How does an antibody hold a surface crowded with negative charge? This site on a BrnT family toxin is rich in aspartate and glutamate, with arginines and aromatic rings among them. Burying a carboxylate costs it its water, so a binder must supply polar partners while also fitting the hydrophobic surface nearby.

Target sequence: MRVEGFLWDDDNVEHIARHDVYPFEVEEVFEARNYTYRVKGKRGDERFVTLGQTLDSRYLTVVWALREKLVYVITARDSTQSERRLLQKRGKGRR

Starting antibody Fv: VH: QVQLQQSGTELMRPGASVKISCKAFGYTFTNGIINWMKQRPGQGLDWIGYIRPSNRKATNNRKFKGKATLTVDRSSSTAYMELSSLTSEDSAVYYCARLGASLIAFAYWGQGTLVTVSA VL: DIVLTQSPTYLAVSLGQRATISCRASESVRLSFVDLVHWYQQKPGQPPKLLIYRASKLASGIPARFSGSGSRTDFTLTINPVETDDVATYYCQQLLKRPVTFGSGTKLEIK

Structure prediction before any mutation:
């Protein structure tokens, strides 16, 4: 899936900061080798999960929704070991 | 209440190494990033780098690669910065500061550690 | 690296008047609706103190006579009215990308 950028507001910036995740880290994940798959949200809405690494090798799991070709980040956190292995196996793309 | 307490003044000779501490109080140490800044007398602030206590990984400004080494001890809630191969250019006040919580800004700073390197 | 240029370097203002300090970034520091620029006050012998975060938000415990404005590349710290306690050096700082950078500073004095 191709996206045209990010939609950052005070709400999602503040939300991911509670997990010690910052916008530049999320953007680094999308710019590099990553793996994205679709999931259903709690209300049945379409959501996406992106697995990737920051430039300093922090593994992140980003949950987001598509809003008019932009990534609206819902949450972001450190990846689990199984998520890291999935990225290694299925990761695509390059910066 | 959140507090960062730094170790005291260091009087050093050229070529030596020094290790500065920054002890955290009043919050969960693994929640947040400890940043380090250098300030020479009468001058502005240079960002040295940061370390994430939760995974012990550090990122340095390339201007300080090989000069500054950042570590943490989670059991004592303390961050450390070691400066190697000291020269007079390393004479400065060094600050630690916490990046975390919803502000995404340095709301909490240590009191500073003066390092003086005599010629 | 994002370079932050502050002006003026030195600023003398009469008590009760308005002080205006500029910070210009070499490239945009804006992410959609968020500007990742902050303002700090520093008095001699003290660490910097956060005044304004994300361009315009007043930090806890800071008097309302401090305000921030601007977006993308041009930011302003305003102190109105200036009081004797405001004698200090002021820094802007960006947190958009690494390396983290600070402005060169503006020293405020009372005429």
């Amino acid at each position: 899936m191709r996206v045209e950028g990010f939609l950052w507001d005070d709400d999602n910036v503040e939300h991911i900061a509670r997990h010690d995740v910052y916008p530049f880290e999320v953007e680094e994940v999308f710019e590099a080798r990553n793996y994205t798959y679709r999931v259903k949200g709690k209300r049945g809405d379409e959501r996406f999960v992106t697995l990737g690494q920051t430039l300093d090798s922090r593994y992140l799991t980003v949950v987001w929704a598509l809003r008019e070709k932009l990534v609206y980040v819902i949450t972001a956190r450190d990846s689990t070991q199984s998520e890291r292995r999935l990225l290694q196996k299925r990761g695509k793309g390059r910066r | 209440q959140v507090q960062l307490q730094q170790s005291g003044t260091e009087l050093m000779r050229p070529g030596a190494s020094v290790k500065i501490s920054c002890k955290a109080f009043g919050y969960t140490f693994t929640n947040g990033i400890i940043n380090w800044m250098k300030q020479r007398p009468g001058q502005g602030l240079d960002w040295i780098g940061y370390i994430r206590p939760s995974n012990r990984k550090a990122t340095n400004n390339r201007k300080f690669k090989g000069k500054a080494t950042l570590t943490v001890d989670r059991s004592s809630s303390t961050a450390y910065m070691e400066l190697s191969s000291l020269t007079s250019e390393d004479s400065a006040v060094y600050y630690c500061a916490r990046l975390g919580a919803s502000l995404i800004a340095f709301a909490y700073w240590g009191q500073g550690t003066l390092v003086t390197v005599s010629a | 690296d994002i370079v932050l240029t502050q002006s003026p370097t030195y600023l003398a203002v009469s008590l009760g008047q308005r002080a205006t300090i500029s910070c210009r970034a070499s490239e945009s520091v804006r992410l959609s609706f968020v500007d990742l620029v902050h303002w700090y006050q520093q008095k001699p012998g003290q660490p910097p103190k956060l005044l304004i975060y994300r361009a315009s938000k007043l930090a806890s415990g800071i008097p309302a006579r401090f305000s921030g404005s601007g977006s993308r590349t041009d930011f302003t710290l305003t102190i109105n009215p200036v009081e004797t306690d405001d004698v200090a050096t002021y820094y802007c700082q960006q947190l958009l990308k690494r390396p983290v950078t600070f402005g060169s500073g503006t020293k405020l004095e009372i005429k």

All structures and binding outcomes here are computed predictions, not laboratory measurements. Numbering runs sequentially along each chain, without an antibody numbering scheme.

## Round 1

Does predicted binding fall after heavy-chain p.Gly32His/light-chain p.Lys57Gly?

Result: No, it stays about level, and the starting design is kept. Histidine only grazes target Asp20, whose hydrogen bond shifts to the backbone of heavy-chain Ile33. Removing the lysine costs a salt bridge to target Asp10. That bridge may be dispensable, or the mutations may offset each other.

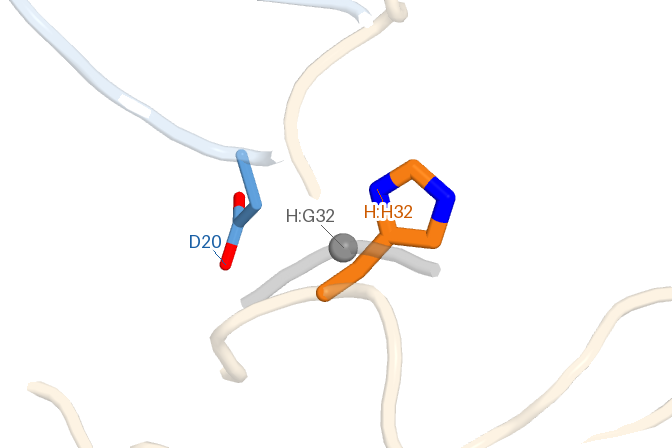
Heavy-chain p.Gly32His beside target Asp20, with the old residue gray, the new orange and the target blue. These views use one predicted model apiece and draw its polar contacts as dashes; the description keeps to bonds found in a majority of the models.

## Round 2

Is the heavy-chain p.Ser102Asp variant expected to bind worse?

Result: No, about equally, so serine stays. Serine rests against target Glu14, whereas aspartate forms a salt bridge with target Arg18. The new attraction may only just repay the cost of stripping water from the charge.

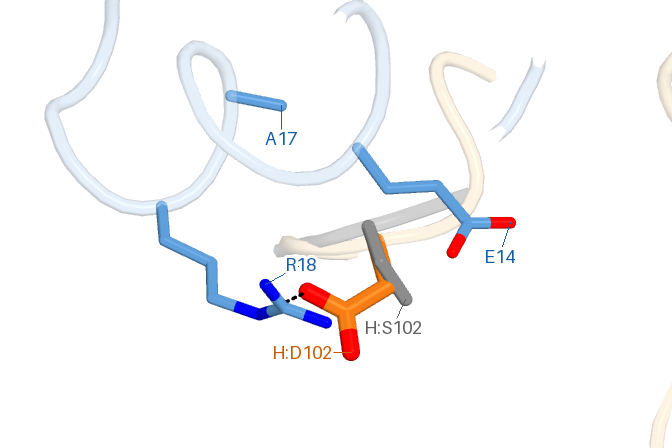
Heavy-chain p.Ser102Asp near target Glu14, Ala17 and Arg18.

## Round 3

Does light-chain p.Arg54Leu weaken or strengthen the modelled grip?

Result: It weakens it, and arginine stays. Leucine still lies against target Glu14 but cannot make arginine's salt bridges to target Asp10 and Glu14. This acidic helix appears to need an opposite charge, which extra packing elsewhere does not replace.

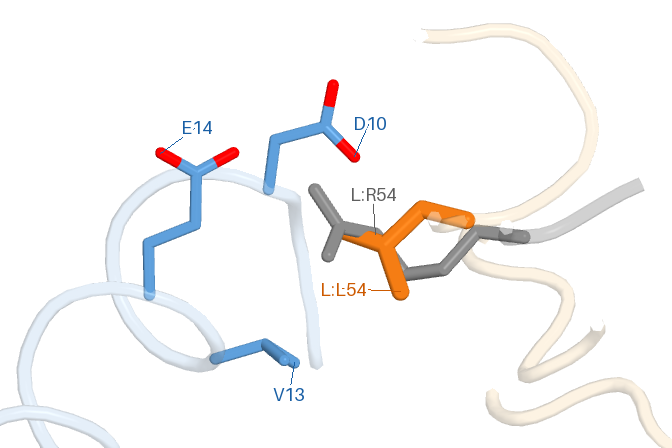
Light-chain p.Arg54Leu near target Asp10, Val13 and Glu14.

## Round 4

What does heavy-chain p.Thr30Asn/light-chain p.Arg98Tyr do to complex formation?

Result: It is predicted to be disfavoured, and the pair is dropped. Tyrosine preserves arginine's contact with target Phe24 but loses its salt bridges to target Glu28 and Asp56. Asparagine gives up threonine's faint touch on target Asp20, which also loses its bond to the heavy-chain Gly32 backbone. The missing charge is a plausible cause, though not an isolated one.

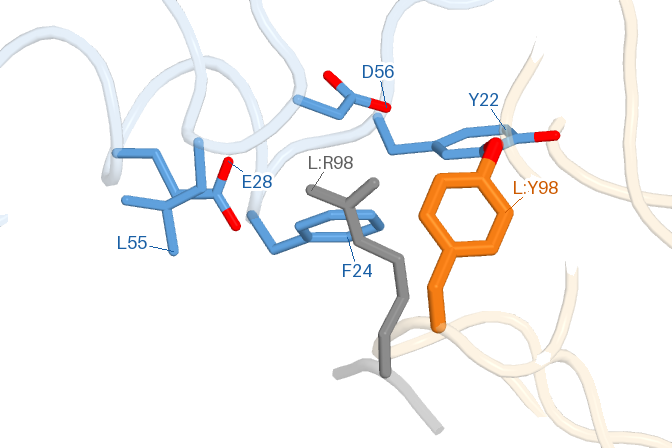
Light-chain p.Arg98Tyr near target Phe24, Glu28 and Asp56.

## Round 5

Would you expect heavy-chain p.Ala101Pro/p.Ser102Glu to destabilise the complex?

Result: No, the complex is predicted to be stabilised, making this the best design so far. Glutamate trades serine's contact with target Glu14 for packing and a salt bridge with target Arg18. Proline loses alanine's slight contact with target Ala17. Glutamate's longer reach may achieve what aspartate does not, or proline may stiffen the loop.

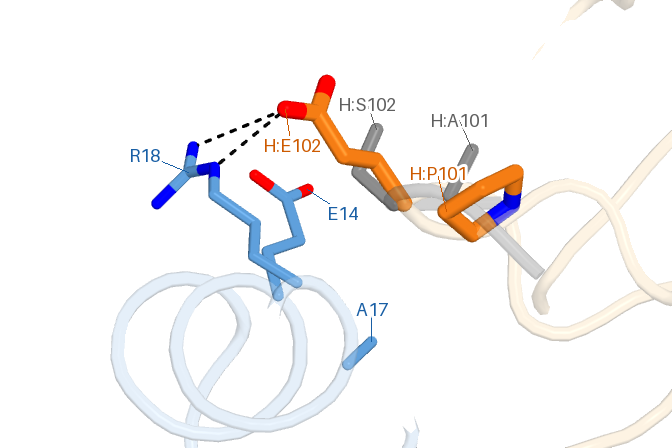
Heavy-chain p.Ala101Pro/p.Ser102Glu near target Glu14, Ala17 and Arg18.

## Round 6

Is predicted binding enhanced by heavy-chain p.Leu99Ile/light-chain p.Phe33Leu?

Result: No, it is diminished, and neither is kept. The heavy-chain position still meets target Tyr22. The light-chain position still touches target Leu7 and Asp9 and bonds to the target Trp8 backbone. These unchanged contacts do not explain the decline.

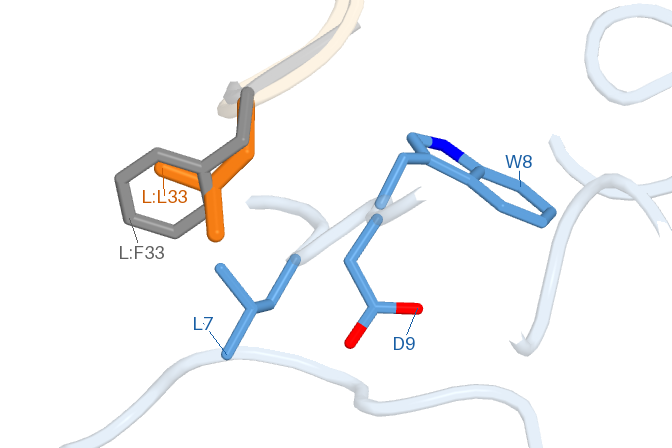
Light-chain p.Phe33Leu beside target Leu7, Trp8 and Asp9.

## Round 7

After heavy-chain p.Leu99Asn/light-chain p.Lys97Arg, does predicted binding go down?

Result: No, it goes up, and both are carried forward. Asparagine replaces leucine's packing against target Tyr22 with a hydrogen bond to target Asp20. Arginine brushes target Phe24, where lysine has no stable contact. A small polar donor plausibly suits the carboxylate, although the two mutations cannot be judged separately.

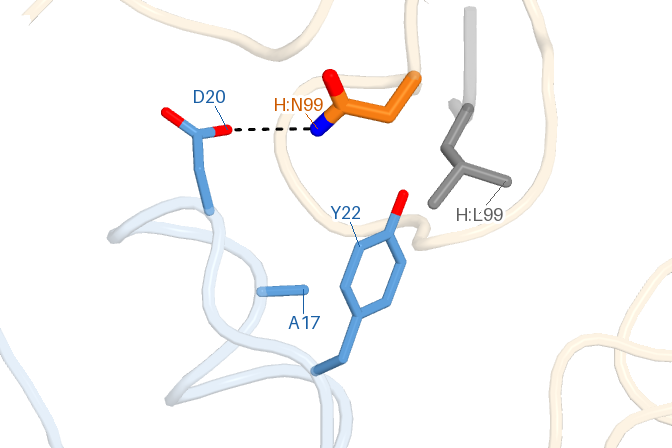
Heavy-chain p.Leu99Asn near target Ala17, Asp20 and Tyr22.

## Round 8

Is the heavy-chain p.Asn99Ser/light-chain p.Phe33Tyr variant predicted to bind worse?

Result: Yes, worse than the best design so far, which stands. Serine hydrogen-bonds to target Tyr22 instead of Asp20. The new tyrosine keeps phenylalanine's contacts and adds target Asp9. Serine may be too short to reach the carboxylate, but the tyrosine could also contribute.

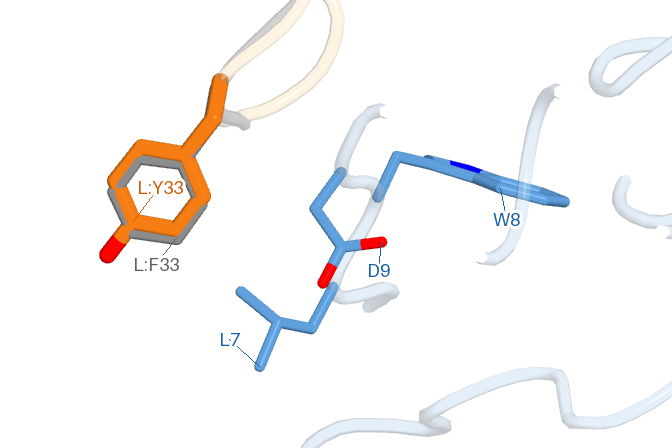
Light-chain p.Phe33Tyr beside target Leu7, Trp8 and Asp9.

## Round 9

Does light-chain p.Val34Arg loosen or tighten the predicted hold?

Result: It loosens it greatly, so valine stays. Valine nestles against target Asp9, Asp10 and Val13, whereas arginine cannot be placed reliably, leaving no contacts to interpret. The space may be too tight for a long side chain, even one of complementary charge.

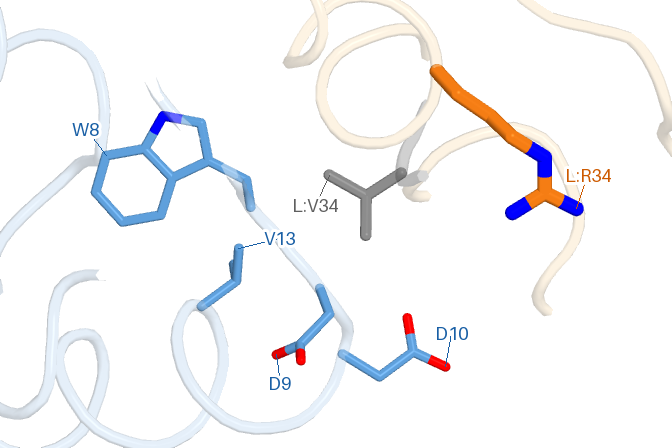
Light-chain p.Val34Arg near target Asp9, Asp10 and Val13.

## Round 10

How does heavy-chain p.Leu103Phe/light-chain p.Leu31Phe affect complex formation?

Result: It is predicted to be strongly disfavoured, and both leucines stay. The heavy-chain position only skims target Ala17 either way. The light-chain ring keeps target Trp8 and Pro23 and reaches Glu27, while heavy-chain Lys57 loses its bond to the target Ser57 backbone. Crowding is possible, but the contacts hardly explain so large a drop.

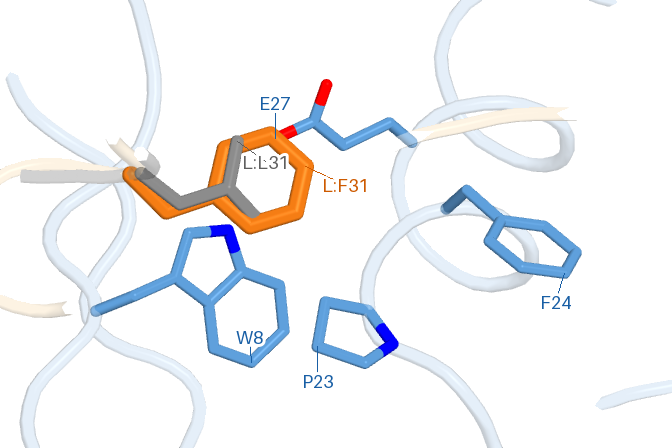
Light-chain p.Leu31Phe near target Trp8, Pro23 and Glu27.

## Round 11

Does heavy-chain p.Ile33Leu/light-chain p.Val34Tyr enhance computed binding?

Result: No, it is sharply diminished, and the pair is discarded. Leucine keeps target Tyr22 but leaves Asp20, and tyrosine retains only target Asp9 among valine's partners. Heavy-chain Asn99 and Glu102 lose their respective links to target Asp20 and Arg18. As with arginine, bulk at light-chain position 34 may disturb the fit.

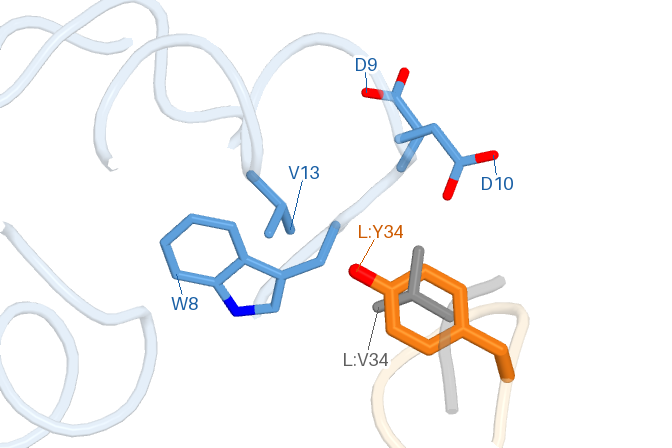
Light-chain p.Val34Tyr near target Asp9, Asp10 and Val13.

## Round 12

Should heavy-chain p.Arg52Tyr/light-chain p.Leu31Tyr destabilise the complex?

Result: Yes, it is predicted to be less stable, so neither is adopted. The heavy-chain tyrosine turns a salt bridge with target Glu25 into a hydrogen bond and loses arginine's bond to the target Asp20 backbone. The light-chain tyrosine reaches target Glu27, as phenylalanine does. Lost charge, added bulk or both may outweigh ending the repulsion with target Arg58.

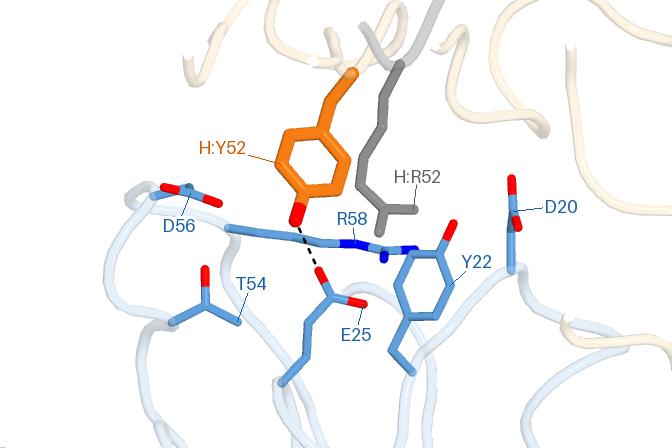
Heavy-chain p.Arg52Tyr near target Asp20, Glu25, Asp56 and Arg58.

## Round 13

Does modelled binding drop with heavy-chain p.Gly32Tyr?

Result: No, it rises, giving a new best design so far. Tyrosine lies against target Asp20, and glycine's backbone hydrogen bond passes to heavy-chain Ile33. Heavy-chain Asn99 adds a bond to target Tyr22. The ring probably supplies packing that glycine lacks and histidine scarcely offers.

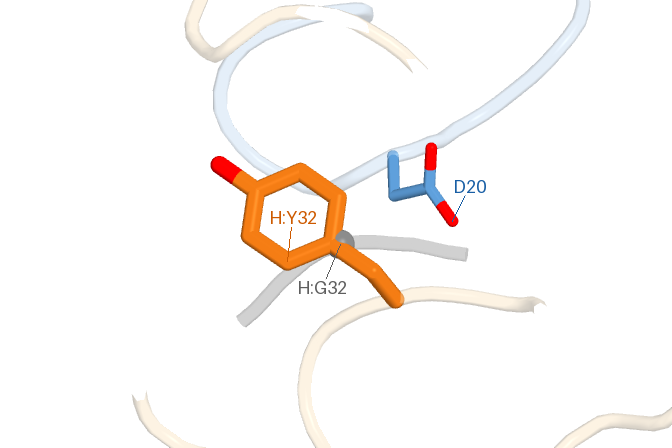
Heavy-chain p.Gly32Tyr beside target Asp20.

## Round 14

Is the heavy-chain p.Asn99Tyr variant expected to bind less well?

Result: Yes, far less well, so asparagine stays. Tyrosine presses against target Tyr22 but forfeits the hydrogen bonds to it and to target Asp20. Heavy-chain Glu102 also comes near the like-charged target Glu14. This lone mutation suggests that a compact hydrogen-bonding group matters here.

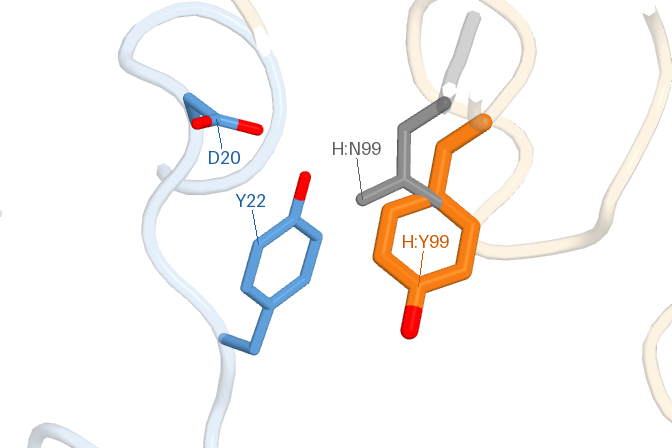
Heavy-chain p.Asn99Tyr near target Asp20 and Tyr22.

## Round 15

What is the effect of heavy-chain p.Ile33Ala/light-chain p.Leu96Thr on complex formation?

Result: It is predicted to be favoured, and both are kept. Alanine gives up packing against target Tyr22 but retains the backbone bond to target Asp20. Heavy-chain Arg52 moves its salt bridge from target Asp56 to Asp20, and heavy-chain Tyr50 bonds to target Glu25. Threonine, like leucine, only grazes target Phe24. Alanine may make room for its neighbours, though neither mutation is tested alone.

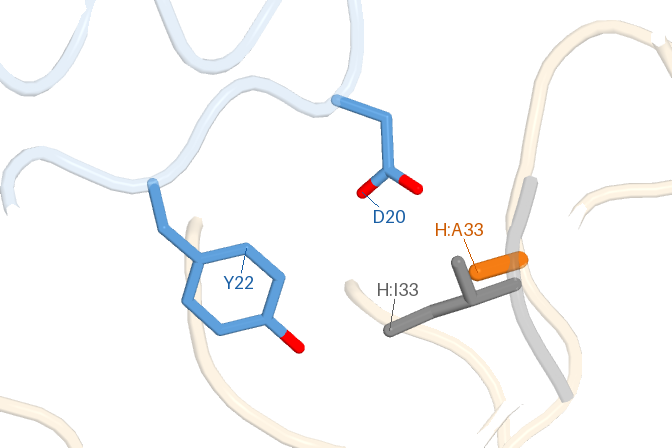
Heavy-chain p.Ile33Ala near target Asp20 and Tyr22.

## Round 16

Is predicted binding enhanced by heavy-chain p.Arg52Lys/light-chain p.Arg54Lys?

Result: No, it is greatly diminished, and both arginines stay. The light-chain lysine preserves the bridges to target Asp10 and Glu14. The heavy-chain lysine abandons target Asp20 and Glu25 for Asp78 and remains near target Arg58. Arginine's broad, branched tip may matter beyond its charge, although either mutation could contribute.

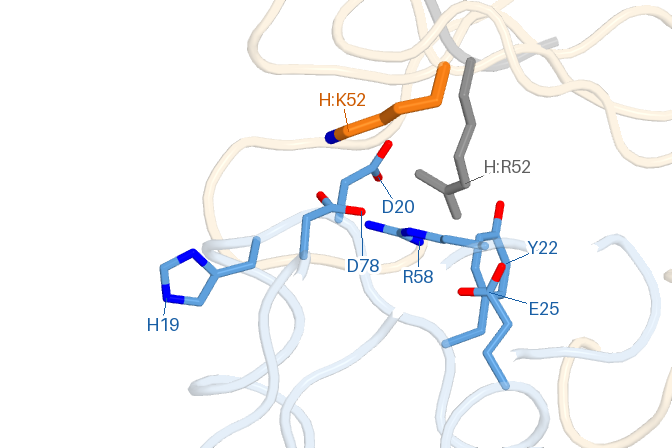
Heavy-chain p.Arg52Lys near target Asp20, Glu25, Arg58 and Asp78.

## The resulting design

The best design overall comes from round 15, with a confidently modelled interface and far better predicted binding than the start. It carries heavy-chain p.Gly32Tyr/p.Ile33Ala/p.Leu99Asn/p.Ala101Pro/p.Ser102Glu and light-chain p.Leu96Thr/p.Lys97Arg.

Its sequence: VH: QVQLQQSGTELMRPGASVKISCKAFGYTFTNYAINWMKQRPGQGLDWIGYIRPSNRKATNNRKFKGKATLTVDRSSSTAYMELSSLTSEDSAVYYCARNGPELIAFAYWGQGTLVTVSA VL: DIVLTQSPTYLAVSLGQRATISCRASESVRLSFVDLVHWYQQKPGQPPKLLIYRASKLASGIPARFSGSGSRTDFTLTINPVETDDVATYYCQQLTRRPVTFGSGTKLEIK

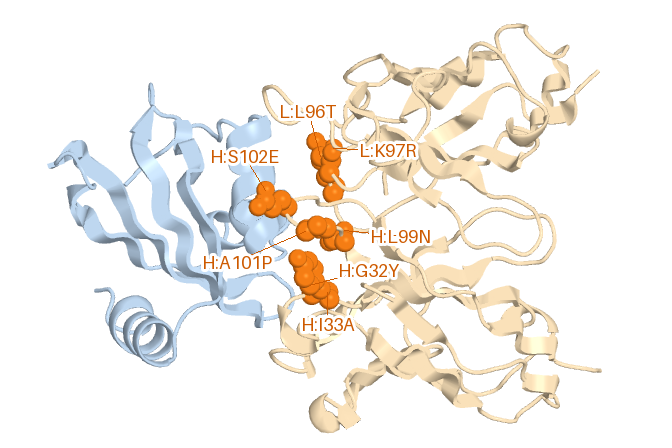
The whole final complex, with the target pale blue, the binder pale orange and changed side chains as orange spheres.

## What does this target want from a binder?

The predictions favour arginines facing the target's acids: heavy-chain Arg52 at target Asp20 and Glu25, light-chain Arg54 at target Asp10 and Glu14, and light-chain Arg98 at target Glu28 and Asp56. Around target Asp20, they favour a ring at heavy-chain position 32 and a compact amide at 99. A small residue at heavy-chain 33, and glutamate at heavy-chain 102 facing target Arg18, are supported only by paired mutations.

The modelled interface also relies on light-chain Ser32 and Phe33 bonding to the target backbone around Trp8, flanked by the modest hydrophobic side chains of light-chain Leu31 and Val34.

The predictions argue against bulk at light-chain 34 or heavy-chain 99 and, less directly, against rings at light-chain 31. They also discourage replacing those interface arginines, or assuming that lysine will do the same job. Even on this acidic surface, positive charge appears useful only where the side chain fits.